Target, a DivIVA domain-containing protein from Mycoplasmopsis pulmonis: MKIKGAKMKLSDFENLIKKITDNKFTTQINGYNASEVDAFIDLITKEIYKFLTNHLEQEKKIKDLEQKINSKTISLFSCQEKLTVFEGIKNEQQKKQ

Starting design, a 77-residue minibinder: SRARRRAERYARLAETASMEELLRLLYDALRDVLEVPERASRPPSEEEREAIDFYVAAAFAILERIRRVAREGSSSN

Structure prediction before any mutation:
């Protein structure tokens, strides 16, 4: 799964919320059904935490990849410096011969 | 920051909103949460990294207003 973190698109989220808001809360003479409203709030709260968890997980993956890139960049510079020294030694040996 | 001002506007509007308006504000705040990673630069700026926190805080403030309106009935008046 190469695009795992993009499972829910903006249009999918908009459709979910629209379905919830289109299921208007049952009104009674004294107001709203508290159980129905609490269930709605719990659903939205779960979706928010699901998004936040996924976002933090993606940030961690990006940070780990940045560290790997930095480590490989340092190794590349070290290798390039060794090559430069080797070429310098080889040139000095050729001059003496 | 733009995100902080926008989130604070949602919270202010929610203080006097009816139930229908609260559901609209909630929709708008959650839409903004989802758009942050889609619009963020690469790498994201510190402001862009913090924008989600502002919009999430606004969404929770709106949810608390929804709970209060449902239990007190003040939106009908």
């Amino acid at each position: 799964m190469k695009i795992k973190g993009a499972k829910m698109k903006l249009s999918d989220f908009e459709n979910l919320i629209k379905k919830i808001t289109d299921n208007k809360f049952t009104t009674q003479i004294n107001g709203y059904n508290a159980s129905e409203v609490d269930a709605f709030i719990d659903l939205i709260t779960k979706e928010i935490y699901k998004f936040l968890t996924n976002h933090l997980e993606q940030e961690k993956k990006i940070k780990d990849l940045e560290q790997k890139i930095n480590s490989k960049t340092i190794s590349l510079f070290s290798c390039q410096e060794k090559l430069t020294v080797f070429e310098g030694i080889k040139n000095e040996q050729q001059k003496k011969q | 920051s733009r995100a902080r001002r926008r989130a604070e506007r949602y919270a202010r509007l929610a203080e006097t909103a009816s139930m229908e308006e609260l559901l609209r504000l909630l929709y708008d705040a959650l839409r903004d949460v989802l758009e942050v990673p889609e619009r963020a630069s690469r790498p994201p700026s510190e402001e862009e990294r913090e924008a989600i926190d502002f919009y999430v805080a606004a969404a929770f403030a709106i949810l608390e207003r929804i709970r209060r309106v449902a239990r007190e009935g003040s939106s009908s008046n």

The site is a long, mostly helical surface. Binder helix 2 runs from the target's loop residues Phe25 and Tyr32 past its Ile17, Phe13 and Leu10. Binder helix 3 follows the target's Val37, Ile41, Ile48 and Leu52. At the edges, binder Arg31 pairs with target Glu14, and binder Arg67 and Arg71 with target Asp38. All complexes here are computer models, and the binding outcomes are predicted from them, not measured. The starting design is the first template, and every mutation is in the binder.

Design 1, L30N/V56L/L63Y, is expected to be a far weaker binder than the template. It has no reliable modelled placement, so its contacts cannot be read. In the template, all three positions sit against aliphatic target residues, including Ile17, Ile41 and Ile48. A polar asparagine and two larger side chains may fit that surface poorly, though their effects cannot be separated.

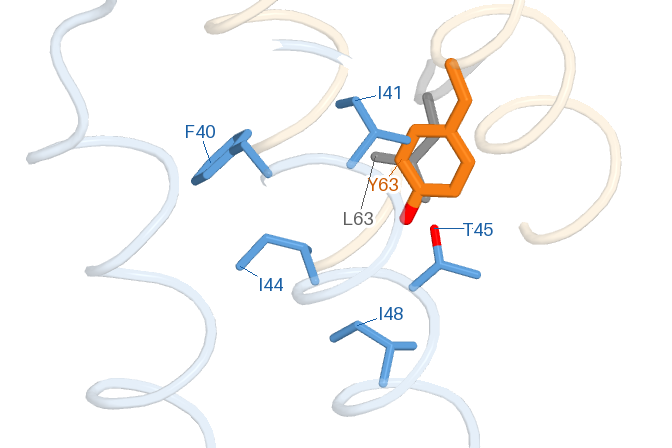
L63Y near target Phe40, Ile41, Ile44 and Ile48, with the old side chain gray, the new one orange and target residues blue. Dashes in these pictures mark polar contacts in a single prediction; the text counts only contacts that most of the models share.

Design 2, L23Q, is predicted to strengthen binding. Leu23, in helix 2, lay against target Thr21, Phe25 and Phe40. Gln23 keeps the Phe25 contact and hydrogen-bonds to target Asn23, suggesting that an amide suits this boundary between hydrophobic surface and polar loop. Elsewhere, binder Leu26 reaches target Ile20, and binder loop residue Arg42 gains a salt bridge to target Glu59 and a contact with Ile62. This design becomes the template.

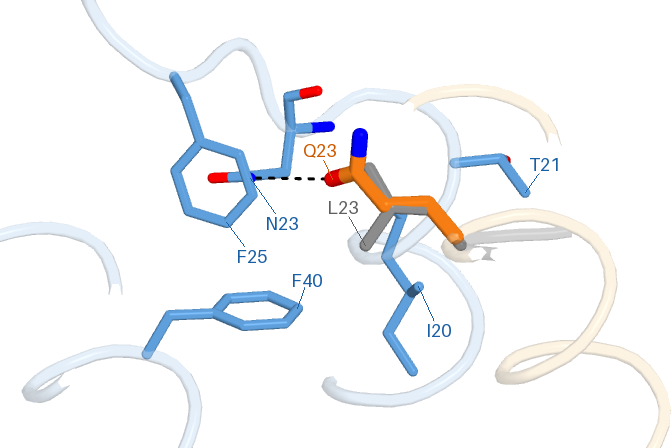
L23Q among target Thr21, Asn23, Phe25 and Phe40.

Design 3, M19F/Q23D/L26Y, underperforms badly in silico, and its position on the target is uncertain. The template's Met19 rests on target Phe25 and Tyr32, and its Leu26 on target Ile20, Phe40 and Ile44. Rigid rings may crowd those spaces, while Asp23 is shorter than glutamine, charged and unable to donate a side-chain hydrogen bond. Any of these could contribute.

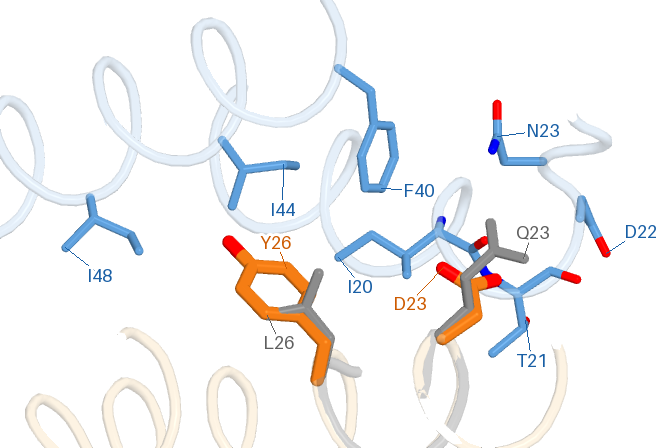
L26Y and Q23D laid onto the template's pose, near target Ile20, Asn23, Phe40 and Ile44.

Design 4, E20R/I66M/S74G, performs about like the template in silico. Arg20 hydrogen-bonds to the backbone of target Thr21 and Asn23, and Gly74 makes a backbone hydrogen bond with target Asn30. In helix 3, Met66 trades isoleucine's contact with target Ile41 for Phe25 and Phe40. The new contacts bring no net predicted gain, and the template stays.

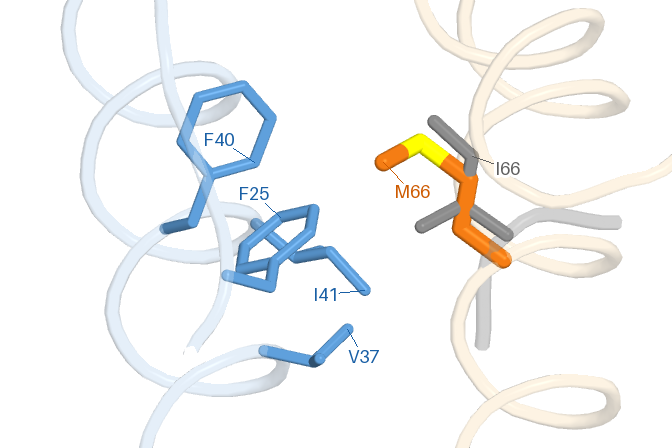
I66M beside target Phe25, Val37, Phe40 and Ile41.

Design 5, L30W/R71N/N77S, is predicted to weaken binding. Leu30 fits among target Phe13, Ile17 and Ile48. Trp30 spreads to target Leu16, Ile20 and Phe51 but leaves Ile17, and binder Arg42 loses its partners at target Glu59 and Ile62. Asn71 gives up the salt bridge to target Asp38, while position 77 stays free. The bulky indole may disturb how the binder sits, although it is not tested alone.

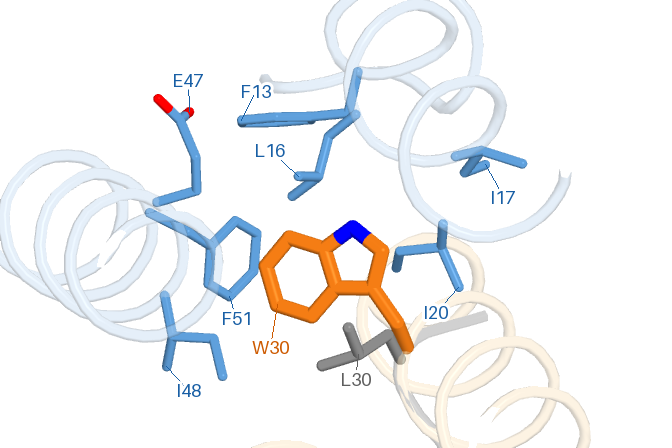
L30W among target Phe13, Leu16, Ile17, Ile20, Ile48 and Phe51.

Design 6, R71E, is predicted to leave binding essentially unchanged and is not kept. Glu71 has no lasting target contact, so the salt bridge from Arg71 to target Asp38 appears dispensable, perhaps because binder Arg67 also serves that carboxylate. This makes position 71 a less likely cause of the loss in design 5.

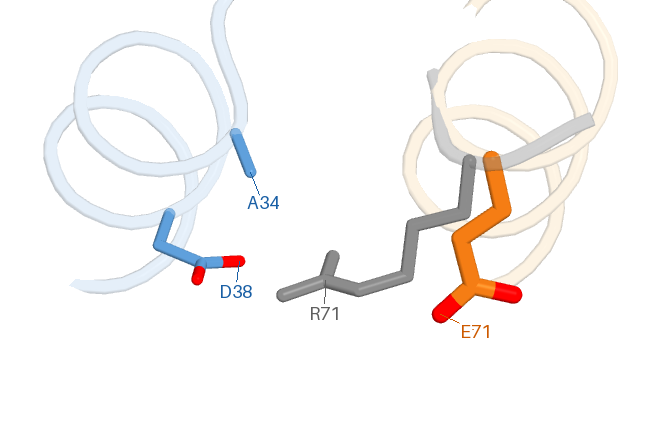
R71E near target Ala34 and Asp38.

Design 7, Q23K/R42E/I66M, is expected to be a weaker binder. Lys23 hydrogen-bonds to the backbone of target Asn23 but leaves Phe25. Glu42 loses arginine's contacts with target Glu59 and Ile62, as might be expected of an acid facing an acid, though binder Arg49 now pairs with Glu59. Binder Leu30 also slips off target Phe13 and Ile17. Met66 behaves as in the neutral design 4, so suspicion falls mainly on positions 23 and 42.

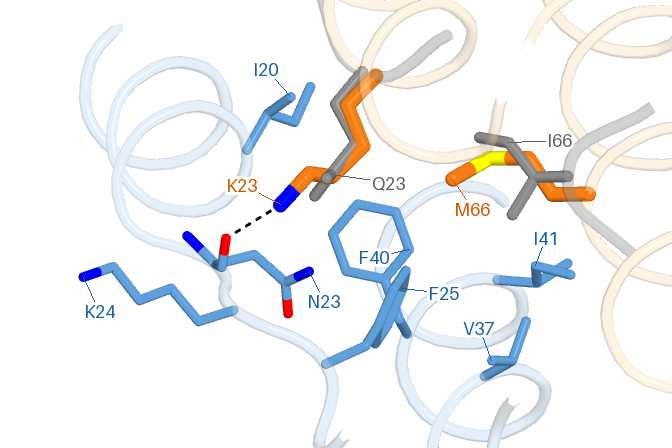
Q23K and I66M near target Asn23, Phe25, Phe40 and Ile41.

Design 8, Y27W/F60L/L63M, is predicted to weaken binding sharply. Trp27 stays on target Ile17 and hydrogen-bonds to Thr21, and Met63 adds target Ile48 to leucine's contacts with Ile41 and Ile44. Phe60 covered target Thr45, Ile48 and Tyr49, whereas Leu60 only grazes Tyr49. Losing that ring from the middle of helix 3's binding face is a plausible cost, as is extra bulk at position 27.

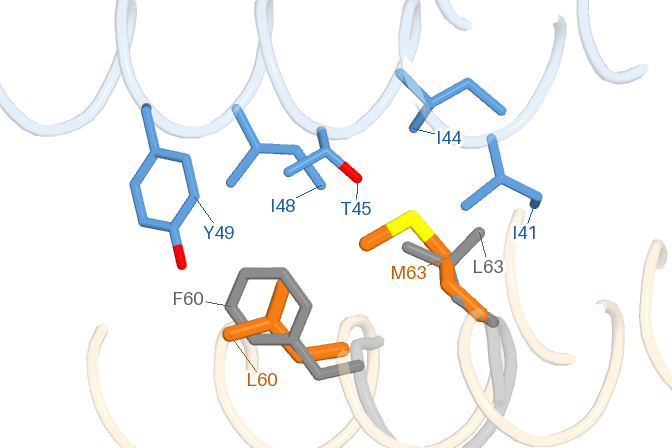
L63M and F60L along target Ile41, Ile44, Thr45, Ile48 and Tyr49.

Design 9, Y27A/L63M/S76N, outperforms the template in silico and replaces it. Ala27 keeps little of tyrosine's contact with target Ile17 and Thr21, but binder Arg31 now leans on Ile17. Flexible Met63 lies along target Ile41, Thr45 and Ile48, and binder Arg67 gains a salt bridge to target Asp42. Position 76 remains free. Because design 8 also carries Met63, its poor result probably involves Trp27 or Leu60. The gain here cannot be assigned to one mutation.

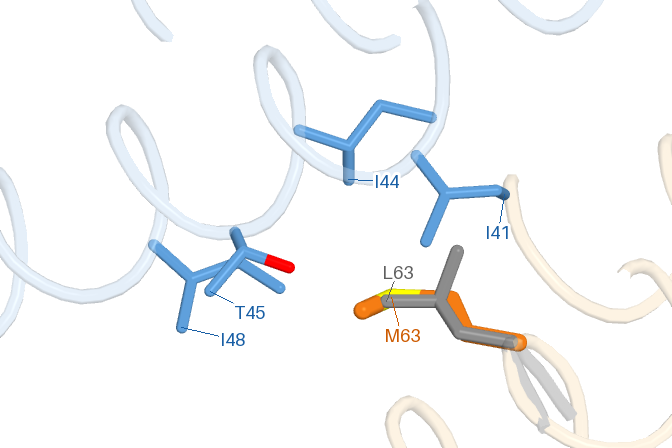
L63M against target Ile41, Ile44, Thr45 and Ile48.

Design 10, L34I/R42E/A70V, underperforms this new template in silico. Ile34 retains leucine's contacts with target Leu10, Phe13, Glu14 and Phe51 and adds Ile17. Val70 extends from target Val37 to Tyr32 and Ala34. However, Glu42 forfeits the salt bridges to target Glu59 and Glu66, and binder Met63 leaves target Thr45 and Ile48. R42E is shared with design 7, which suggests that this acidic patch disfavors glutamate, though the two β-branched residues may also matter.

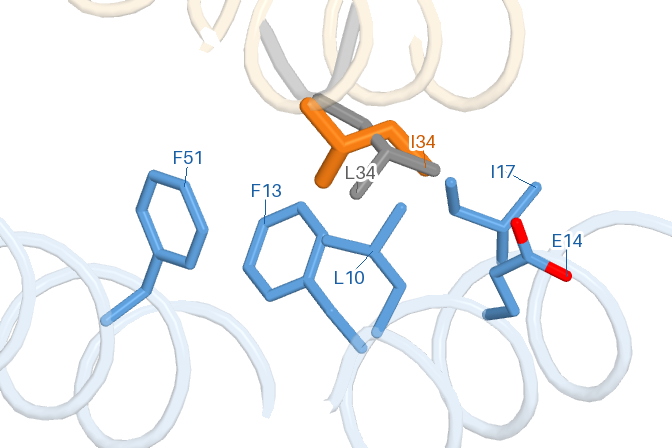
L34I among target Leu10, Phe13, Glu14, Ile17 and Phe51.

Design 11, A70E, is expected to be a much weaker binder. Ala70, near the end of helix 3, sits against target Val37. Glu70 finds no stable partner, and the binder shifts on the target, losing even distant contacts such as binder Val33 with target Phe13 and binder Arg42 with target Glu59. This mutation acts alone, and a likely explanation is that a longer, charged side chain cannot occupy a tight nonpolar spot close to target Asp38.

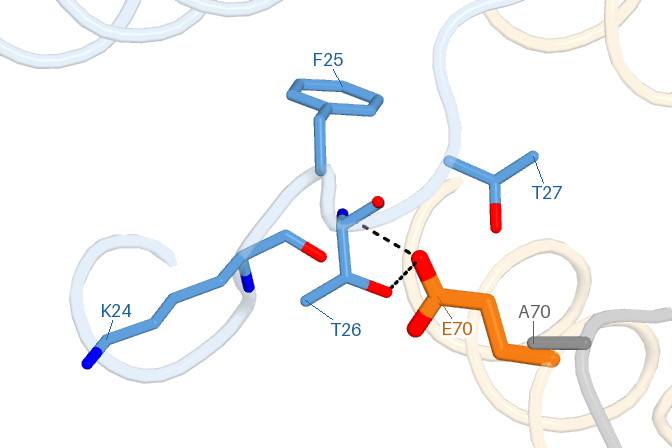
A70E with the old binder laid onto the new pose, near target Lys24, Phe25, Thr26 and Thr27.

Design 12, M19Y/P37R/E38I, is predicted to weaken binding greatly. Tyr19 adds target Val37 to methionine's contacts with Phe25 and Tyr32. Arg37 lies on target Phe51 and hydrogen-bonds to His55, both of which proline only brushed, while Ile38 stays peripheral. Meanwhile, binder Gln23 leaves target Phe25, and binder Arg42 loses target Glu59. As in design 3, a ring at position 19 accompanies a poor result, but neither design isolates it.

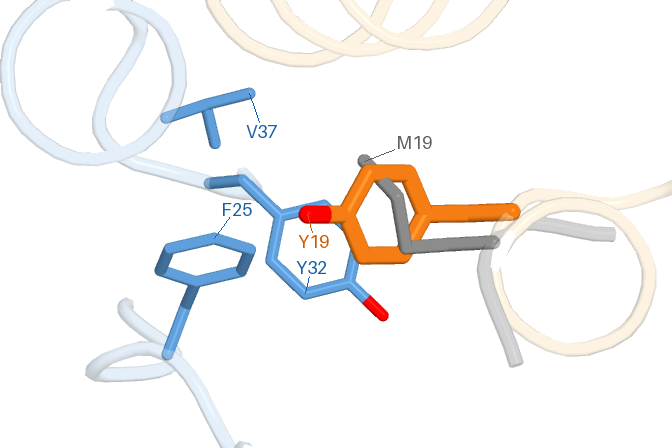
M19Y beside target Phe25, Tyr32 and Val37.

Design 13, R31E, is expected to bind about as well as the template, which stays. Arg31 rests on target Ile17, and Glu31 hardly reaches it. The starting salt bridge to target Glu14 is already absent from the template, which may explain why reversing the charge costs so little.

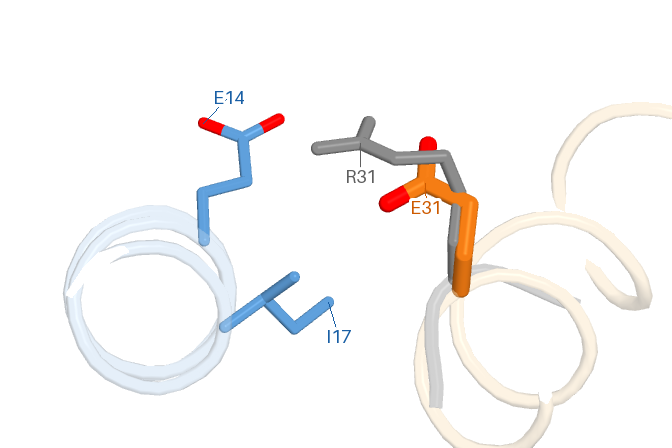
R31E near target Glu14 and Ile17.

Design 14, E20R, makes no clear difference in silico. Neither side chain holds a target contact in this background. Binder Gln23 exchanges its original hydrogen bond for bonds to the backbone of target Ile20 and Asn23, so its amide seems able to use alternative partners.

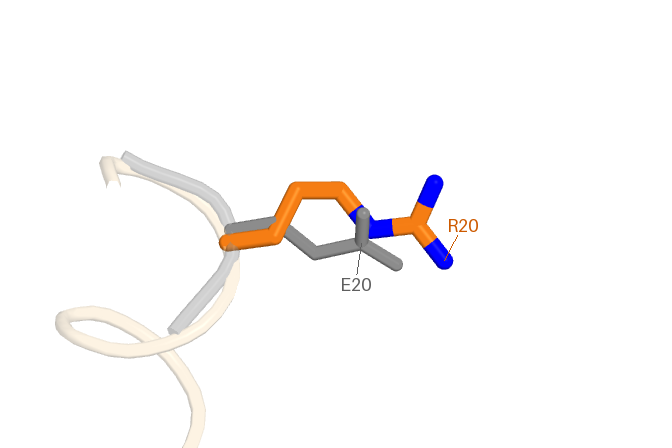
E20R, with no target residue close enough to be drawn.

Design 15, E20R/P37V/I66M, is also predicted to bind much like the template. Arg20 stays free, and Met66 moves from target Ile41 to Phe25. Val37 settles on target Phe51 and His55, while binder Val33 loses target Phe13 and Phe51. Packing appears to be redistributed without net benefit, and the mutations are not kept.

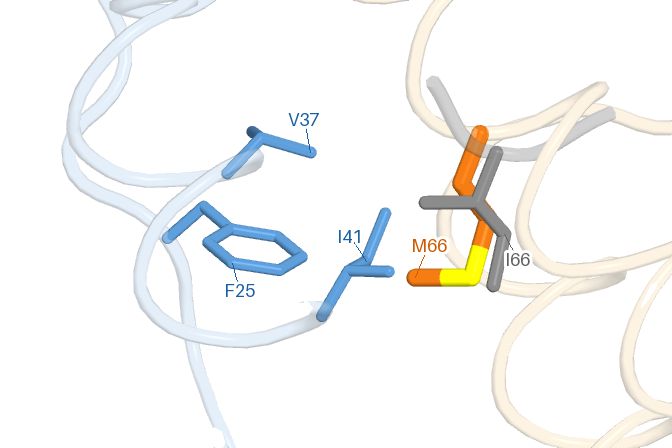
I66M near target Phe25, Val37 and Ile41.

Design 16, E46D, matches the template in silico without displacing it. This helix 3 position has no persistent target contact with either acid. Binder Arg42 loses its salt bridge to target Glu66, so that particular pairing seems optional.

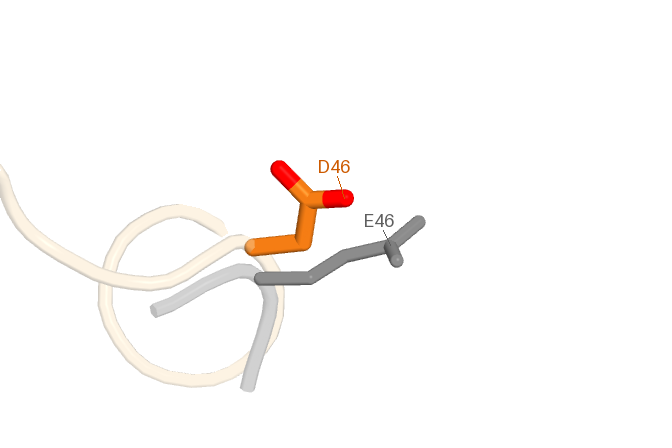
E46D, with no target residue near enough to appear.

Design 17, E38Q/R67K/A70I, is expected to be a weaker binder. Gln38, like glutamate, only skims target Leu10. Lys67 keeps the contact with target Ile41 but loses arginine's salt bridges to Asp38 and Asp42, which a broad guanidinium group can span more readily. Ile70 adds target Ala34, yet binder Met63 leaves target Thr45 and Ile48, just as it does alongside Val70. A larger residue at position 70 may lift helix 3, though the lost salt bridges could equally explain the result.

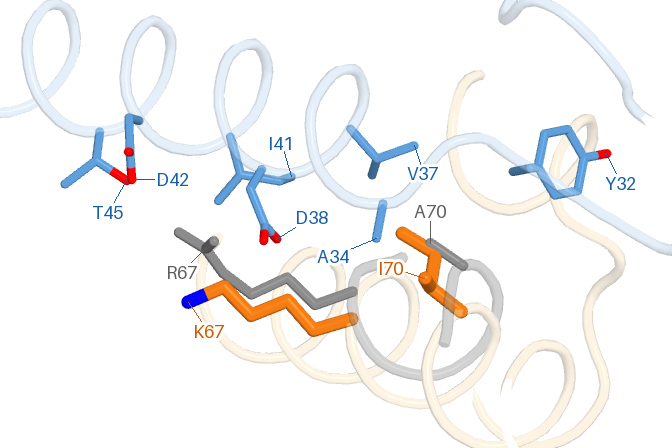
R67K and A70I near target Ala34, Val37, Asp38, Ile41 and Asp42.

The best design overall is design 9, which carries L23Q/Y27A/L63M/S76N relative to the start. It is expected to be a stronger binder than the starting design, and its interface is modelled with confidence.

Final sequence: SRARRRAERYARLAETASMEELQRLLADALRDVLEVPERASRPPSEEEREAIDFYVAAAFAIMERIRRVAREGSSNN

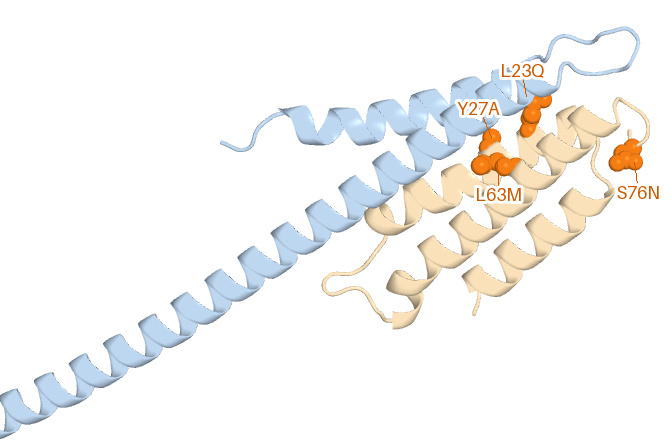
The whole final complex, with the target pale blue, the binder pale orange and the side chains that differ from the start as orange spheres.

The predictions favor a closely fitted hydrophobic face with polar residues at its borders. On binder helix 2, that means flexible Met19 against target Phe25 and Tyr32, and the aliphatic Leu26, Leu30, Val33 and Leu34 over target Leu10, Phe13, Ile17, Ile20 and Phe51. Glutamine at binder position 23, able to touch target Phe25 while hydrogen-bonding to the loop, is the only mutation shown to help on its own. Position 27 needs no more than alanine in the final combination.

On helix 3, the models favor Ile52 and Val56 against target His55 and Leu52, aromatic Phe60 over target Ile48 and Tyr49, Met63 along target Ile41, Thr45 and Ile48, and small Ala70 against target Val37. They also favor keeping binder Arg67 by target Asp38 and Asp42, and binder Arg42 by target Glu59, although neither arginine is changed alone. Binder positions 20, 31, 46 and 71 tolerate the substitutions tried singly.

The clearest thing to avoid is glutamate at binder position 70. Evidence from combined mutations also argues against valine or isoleucine there, an acid at 42, a charge at 23, shrinking Phe60, and aromatic rings at 19, 26, 30 or 63. On this target, added contacts often bring no predicted gain, especially when they come at the expense of existing packing.